# Nanobody variants against a Selenomonas DUF2922 protein

The surface covered by this nanobody consisted of a helix bearing both acidic and hydrophobic side chains, together with neighbouring strands and loops. The target was a DUF2922 domain-containing protein from Selenomonas.

Target sequence: MKTTLKMILTLENGKTTTLSLAEPREDLTNAEVTEALDEIISKKAISAGGSPAAAIKRIYVQDVDDKALA

Starting nanobody: EVQLVESGGGLVQPGGSLRLSCAASGRTFRHYTMAWYRQAPGKGRELVAGITYSGSTEYADSVKGRFTISRDNAKNTLYLQMNSLRPEDTAVYYCAARNYLLPPIGGFAASYFDYWGQGTLVTVSS

Predicted starting complex, target first:
Amino acid sequence: MKTTLKMILTLENGKTTTLSLAEPREDLTNAEVTEALDEIISKKAISAGGSPAAAIKRIYVQDVDDKALA
Amino acid sequence: EVQLVESGGGLVQPGGSLRLSCAASGRTFRHYTMAWYRQAPGKGRELVAGITYSGSTEYADSVKGRFTISRDNAKNTLYLQMNSLRPEDTAVYYCAARNYLLPPIGGFAASYFDYWGQGTLVTVSS
Repeated sequence: MKTTLKMILTLENGKTTTLSLAEPREDLTNAEVTEALDEIISKKAISAGGSPAAAIKRIYVQDVDDKALA
Repeated sequence: EVQLVESGGGLVQPGGSLRLSCAASGRTFRHYTMAWYRQAPGKGRELVAGITYSGSTEYADSVKGRFTISRDNAKNTLYLQMNSLRPEDTAVYYCAARNYLLPPIGGFAASYFDYWGQGTLVTVSS
């Protein structure tokens, strides 16, 4: 099973970009992730297609478990 | 924003030990991958040790087995325990931080780091 933290950010142009963190710490909270993302947004530290990230759209943890077809 | 202040530098004899500390501002410490760099006179700044937000570590080959990086998130402090010190360890030691969510994740190249302390001098001399 692979666990990934997914963070969808809205860009200034209205499009979205997704950040991923593999194998996040088990004690990681929404508040901690939000605080780290707010710094990135305020500093315009991430852009896609020339448009800086402007807002947090969604934060979630994705678990993926491969199952062989019978 | 984060502010970093190093301490613990000084004069020590070869074979001695020294512990450096880097105090970071506020609860934002948890947001950062941290590293120690050093710069000897007339040389470029080089990575000594790095530690990720989750505690994974990397060391320069020249310090492996002698130096230990650690972090205390409750105290907002990064540490470097330096044992078996040699004259070639003489340098200004800098604390550095970057937001752990910025790509590339887990990288320790100097250009990735946004925040730097003012440095603390370590002199290893007999």

All structures and outcomes here were computed by a structure prediction model, so they are plausible estimates rather than measured results. Each variant was compared with the template, meaning the best design up to that point.

## N99R

Asn99 in the binder's CDR3 hydrogen-bonded to target Glu39 and the Ala36 backbone, and rested against Ile40. With arginine there, the variant ranked worse and was dropped. It had no reliable pose, possibly because the long side chain did not fit so near the helix.

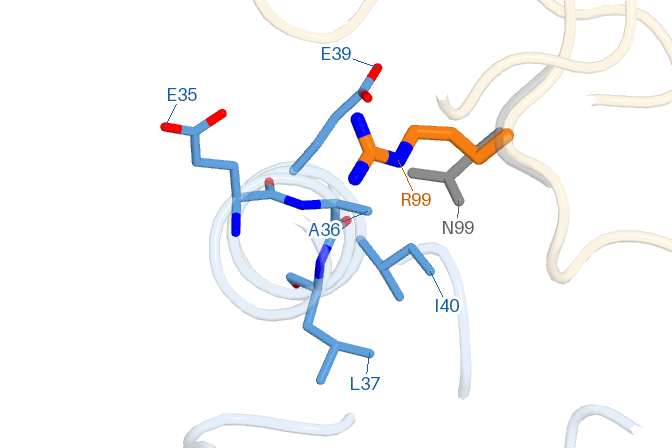
N99R overlaid on the template's pose, with the old side chain gray, the new one orange, and target residues including Ala36, Glu39 and Ile40 blue. Throughout, dashed lines are the polar contacts of just the one model drawn; the text goes by what most predictions agree on, which may be fewer bonds.

## S54Q

Ser54 in CDR2 had no consistent target contact. Predicted binding was essentially unchanged with glutamine, so serine stayed. Gln54 reached the backbone of target Glu23, but that hydrogen bond may only have replaced one to water.

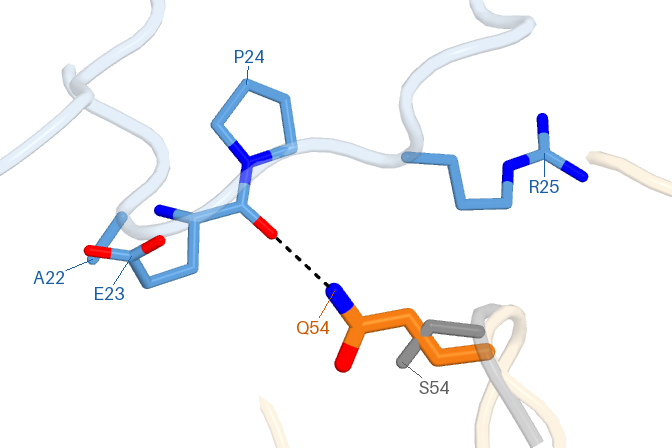
S54Q near target Glu23, Pro24 and Arg25.

## N99M

Methionine replaced binder Asn99, the hydrogen-bond partner of target Ala36 and Glu39. The variant underperformed in silico and was set aside. It could not be placed with confidence, and the loss of the amide's polar bonds was a plausible cause.

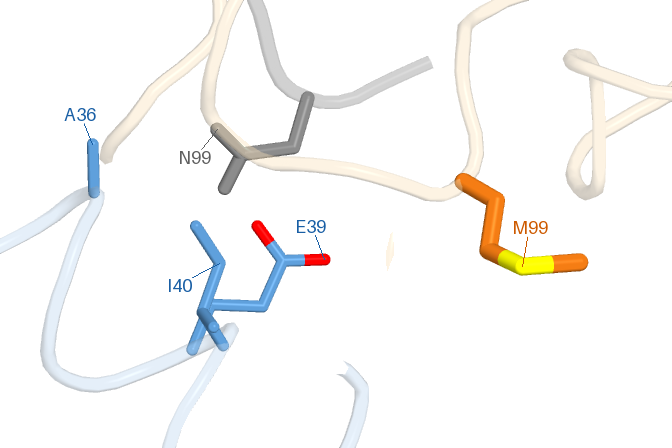
N99M overlaid on the template's pose, beside target Ala36, Glu39 and Ile40.

## H31I

His31 in CDR1 only grazed target Glu32. The isoleucine variant ranked far better and became the template. Ile31 lay against target Glu35 and Ala36, while binder Arg27 gained a salt bridge to Glu39 and binder Thr28 gained hydrogen bonds to Glu35. The nonpolar side chain probably helped seat the whole loop along the helix.

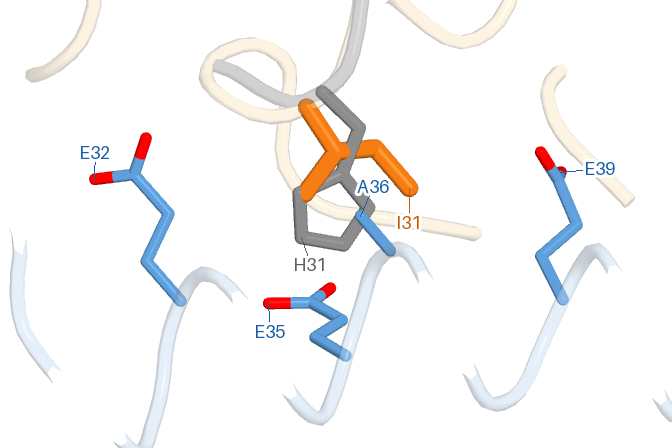
H31I with target Glu32, Glu35, Ala36 and Glu39.

## I31R and Y53G

Binder Ile31 touched target Glu35 and Ala36, and Tyr53 in CDR2 leaned on target Leu21 and Arg25, hydrogen-bonding with the latter. Changing them to arginine and glycine sharply reduced predicted binding, and the template stood. No dependable pose emerged. Either change could have disrupted packing, and their effects could not be separated.

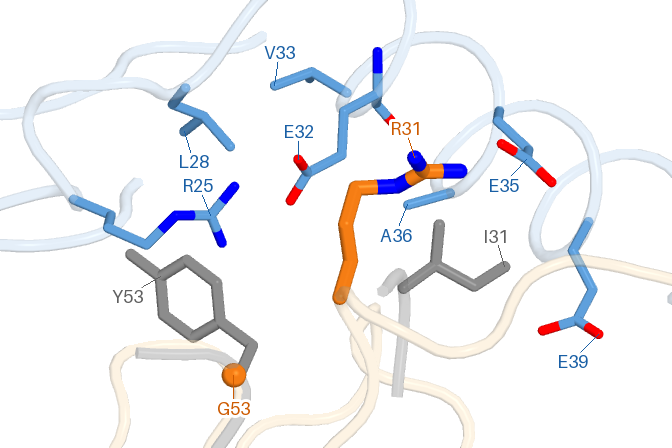
I31R and Y53G overlaid on the template's pose, near target Arg25, Glu35 and Ala36.

## R30G and Y32N

In CDR1, Arg30 lay against target Glu32 and formed a salt bridge with Glu35, while binder Tyr32 packed and hydrogen-bonded with target Glu39. With glycine and asparagine in their places, the design ranked far worse and was discarded. Its binding mode was unresolved. Shorter side chains may have lost hold of the acidic helix, though neither change was tested alone.

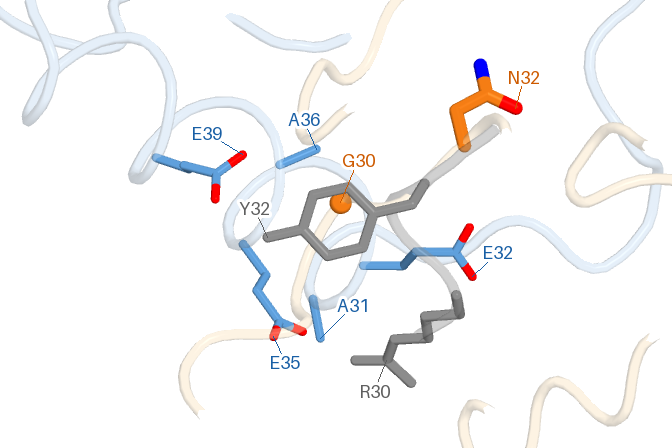
R30G and Y32N overlaid on the template's pose, near target Glu32, Glu35 and Glu39.

## N99S

Binder Asn99, still touching target Ala36, Glu39 and Ile40, was shortened to serine. This variant was predicted to bind much more weakly, so asparagine remained. As with arginine and methionine, no trustworthy pose resulted, suggesting that the site depended on both the amide's reach and its hydrogen-bonding pattern.

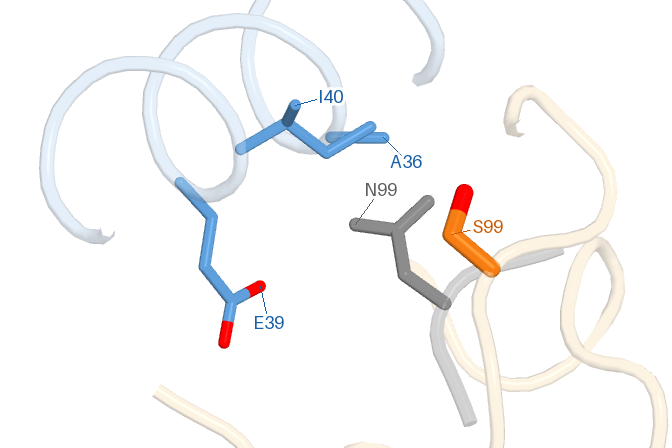
N99S beside target Ala36, Glu39 and Ile40.

## A110E

Ala110 in CDR3 made no lasting contact with the target. Glutamate ranked about the same and was not adopted. It found no partner either, which probably explained the indifference.

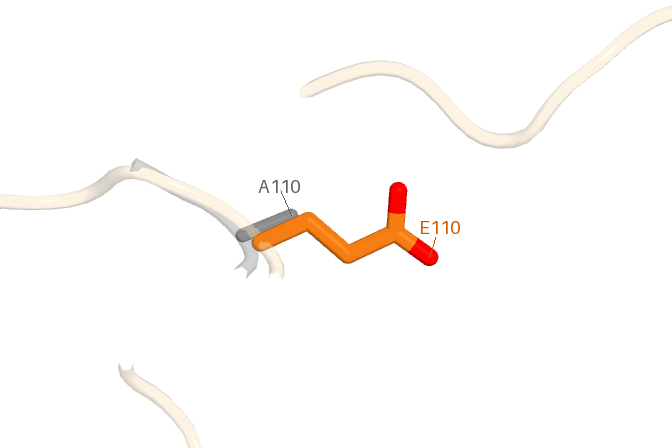
A110E, with no target residue near enough to show.

## Y100F and I105Y

CDR3 residues Tyr100 and Ile105 both touched target Leu21, and the tyrosine also hydrogen-bonded to target Glu32. The double variant outperformed the template in silico by a wide margin and replaced it. Phe100 gave up the hydrogen bond and nestled against target Leu21, Leu28 and Ala36, while binder Tyr105 kept the Leu21 contact. Binder Ile31, Asn99 and Leu101 added packing with target Glu32, Ala36 and Val33, respectively. Losing the hydroxyl may have let the ring at 100 settle into the hydrophobic patch, but the gain belonged to the pair.

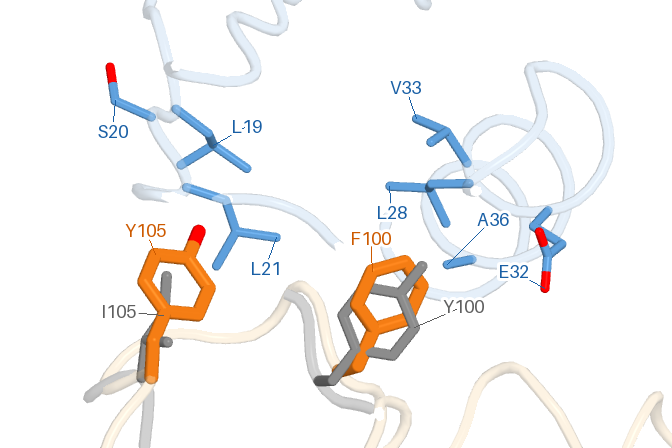
Y100F and I105Y with target Leu21, Leu28, Glu32 and Ala36.

## L102M

Leu102 in CDR3 covered target Ile40, Ala45 and Ile46. Methionine left predicted binding about level, and leucine was retained. Met102 exchanged target Ile46 for Glu39. Among other shifts, binder Arg30 gained a salt bridge to target Asp27 and binder Arg27 lost its bridge to Glu39, so gains and losses may have cancelled.

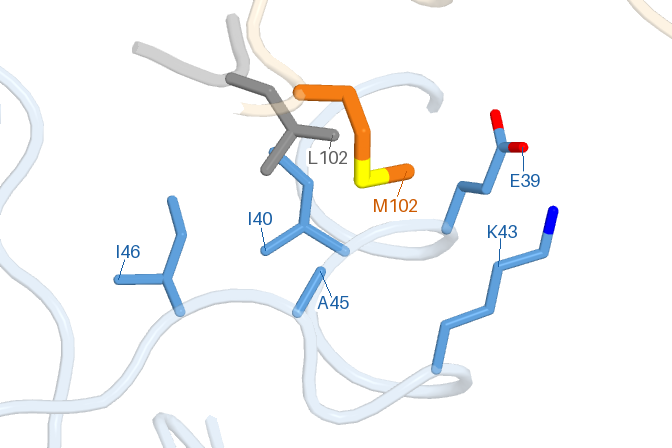
L102M among target Glu39, Ile40, Ala45 and Ile46.

## L101V and Y105I

Leu101 in CDR3 sat among target Met7, Val33, Ala36 and Leu37, and binder Tyr105 touched target Leu21. With valine and isoleucine in their places, the modelled interface deteriorated, and neither was kept. Val101 reached only Met7 and Leu37 on the target, whereas Ile105 still met Leu21. Valine probably underfilled the pocket, although the reversion at 105 may have contributed.

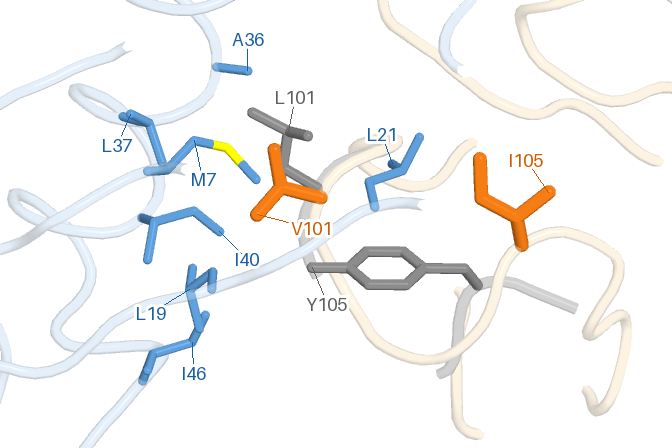
L101V and Y105I near target Met7, Leu21, Ala36 and Leu37.

## I31R and A110E

Binder Ile31 rested on target Glu32, Glu35 and Ala36, while binder Ala110 had no regular partner. The combination of arginine and glutamate ranked worse, leaving the template in place. Arg31 formed a salt bridge with target Glu35, but binder Arg27 lost its bridge to Glu39 and binder Thr28 lost its side-chain bond to Glu35. Binder Glu110 remained out of contact and had made little difference earlier, so position 31 was the likelier cause.

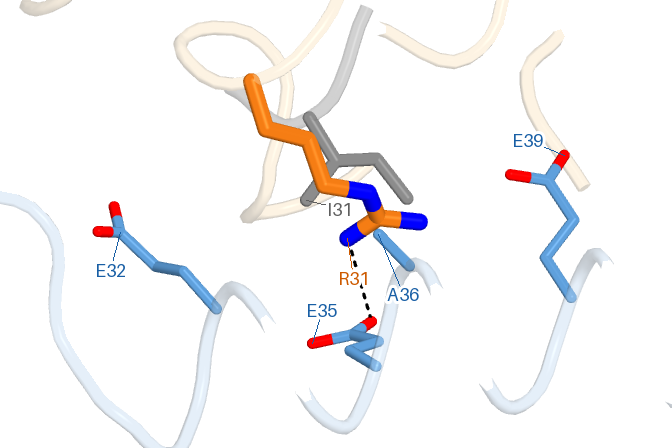
I31R beside target Glu32, Glu35, Ala36 and Glu39.

## L101F

Phenylalanine replaced binder Leu101 in the pocket lined by target Met7, Val33, Ala36 and Leu37. Predicted binding was greatly reduced, and the change was rejected. The ring reached target Leu5, Leu21 and Leu28 but left Leu37. Binder Ile31 also lost its packing with target Glu35, as did binder Phe100 with Ala36, suggesting that the extra bulk displaced its neighbours.

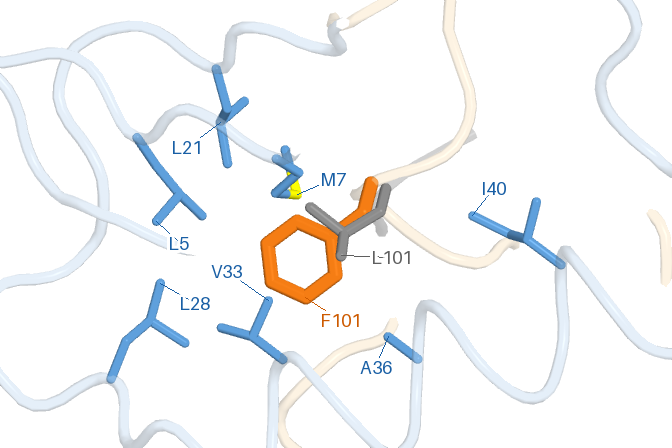
L101F among target Leu5, Met7, Leu21, Leu28, Val33 and Ala36.

## T33D

Thr33 in CDR1 had no persistent target contact. With aspartate, the design was predicted to bind more tightly and became the template. Asp33 likewise stayed out of contact. Binder Arg30 gained a salt bridge to target Asp27, and binder Leu102 lost target Ala45. Both shifts had also appeared in a poorer variant, so the contacts did not explain the gain.

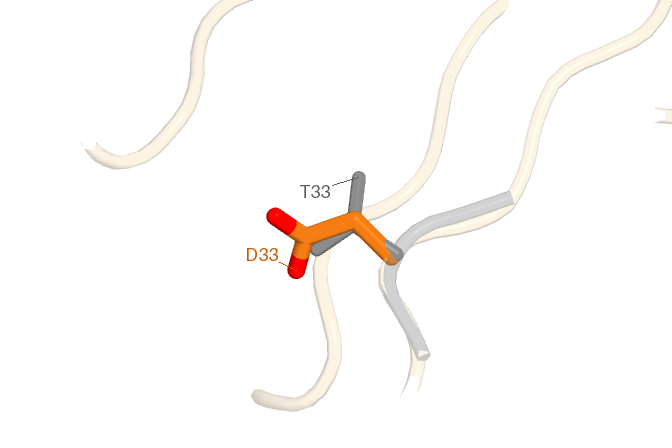
T33D, with no target residue within drawing distance.

## I31R

Arginine alone now replaced binder Ile31, which lay on target Glu32, Glu35 and Ala36. It underperformed in silico, and isoleucine stayed. Arg31 paired with target Glu35 but left Ala36, and binder Thr28 lost its hydrogen bonds to Glu35. The new salt bridge apparently did not repay the disturbance to CDR1.

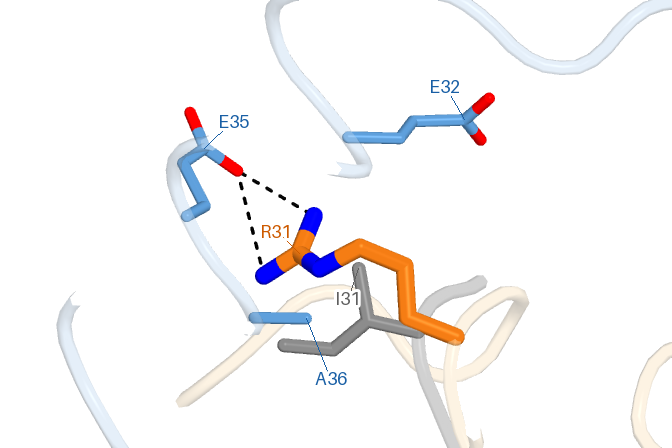
I31R with target Glu32, Glu35 and Ala36.

## L101I

Binder Leu101, against target Met7, Val33, Ala36 and Leu37, became its isomer isoleucine. The variant ranked worse and was not carried forward. Ile101 no longer reached target Val33, and binder Tyr53 lost target Leu21. With volume conserved, branching nearer the backbone probably suited the pocket less well.

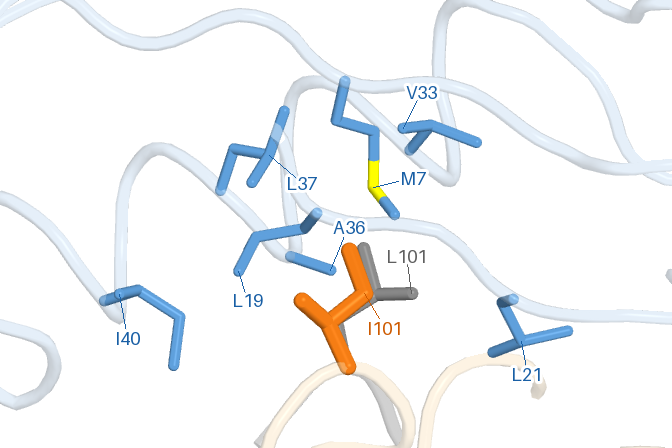
L101I among target Met7, Val33, Ala36 and Leu37.

## Y53Q

Binder Tyr53 lay against target Leu21 and Arg25 and hydrogen-bonded to the Arg25 backbone. Glutamine made little difference to the ranking, so the template kept tyrosine. Gln53 lost Leu21 but still packed and hydrogen-bonded with target Arg25, suggesting that an aromatic ring was dispensable here.

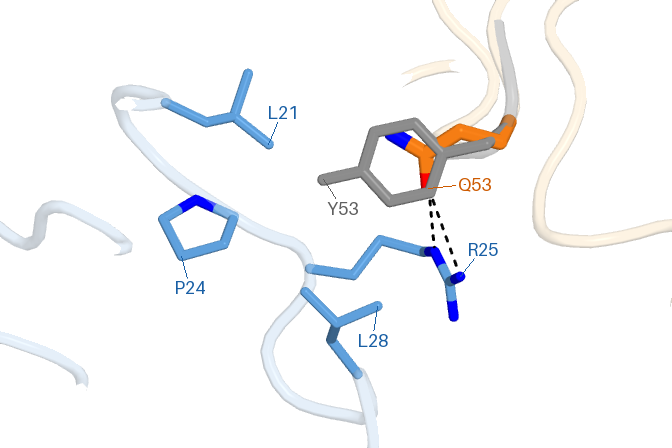
Y53Q near target Leu21, Pro24, Arg25 and Leu28.

## The design with H31I, T33D, Y100F and I105Y

The best design overall carried these four changes, ranked far better than the start, and had a confidently predicted interface.

Final sequence: EVQLVESGGGLVQPGGSLRLSCAASGRTFRIYDMAWYRQAPGKGRELVAGITYSGSTEYADSVKGRFTISRDNAKNTLYLQMNSLRPEDTAVYYCAARNFLLPPYGGFAASYFDYWGQGTLVTVSS

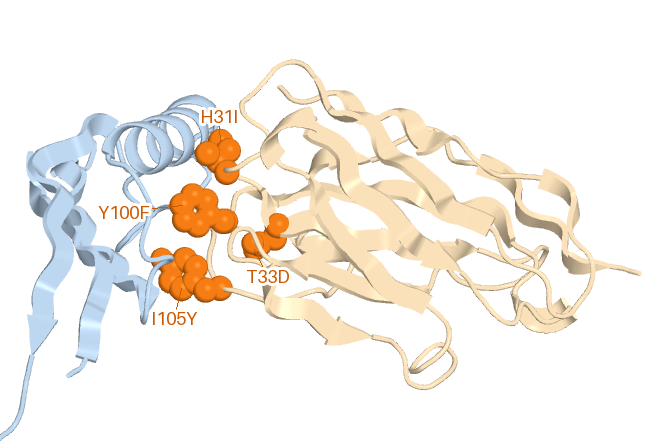
The final complex, with the target pale blue, the binder pale orange and the side chains changed from the start as orange spheres.

## What the predictions favored

The predictions favored a CDR3 closely fitted to the target's hydrophobic patch. Binder position 101 preferred leucine against target Met7, Val33, Ala36 and Leu37, over isoleucine, phenylalanine and probably valine. Binder Phe100 and Tyr105 were favored as a pair around target Leu21. Position 99 called for asparagine, bonded to target Ala36 and Glu39, rather than arginine, methionine or serine.

In CDR1, they favored nonpolar Ile31 on the helix, with Arg27, Thr28, Arg30 and Tyr32 engaging the target's acidic residues. Binder Asp33 helped for unclear reasons. Binder positions 53, 54, 102 and 110 tolerated the single changes tried. The predictions argued against arginine at 31 despite the nearby glutamates, against shortening 30 and 32 together, and against adding bulk at 101 merely to touch more of the target.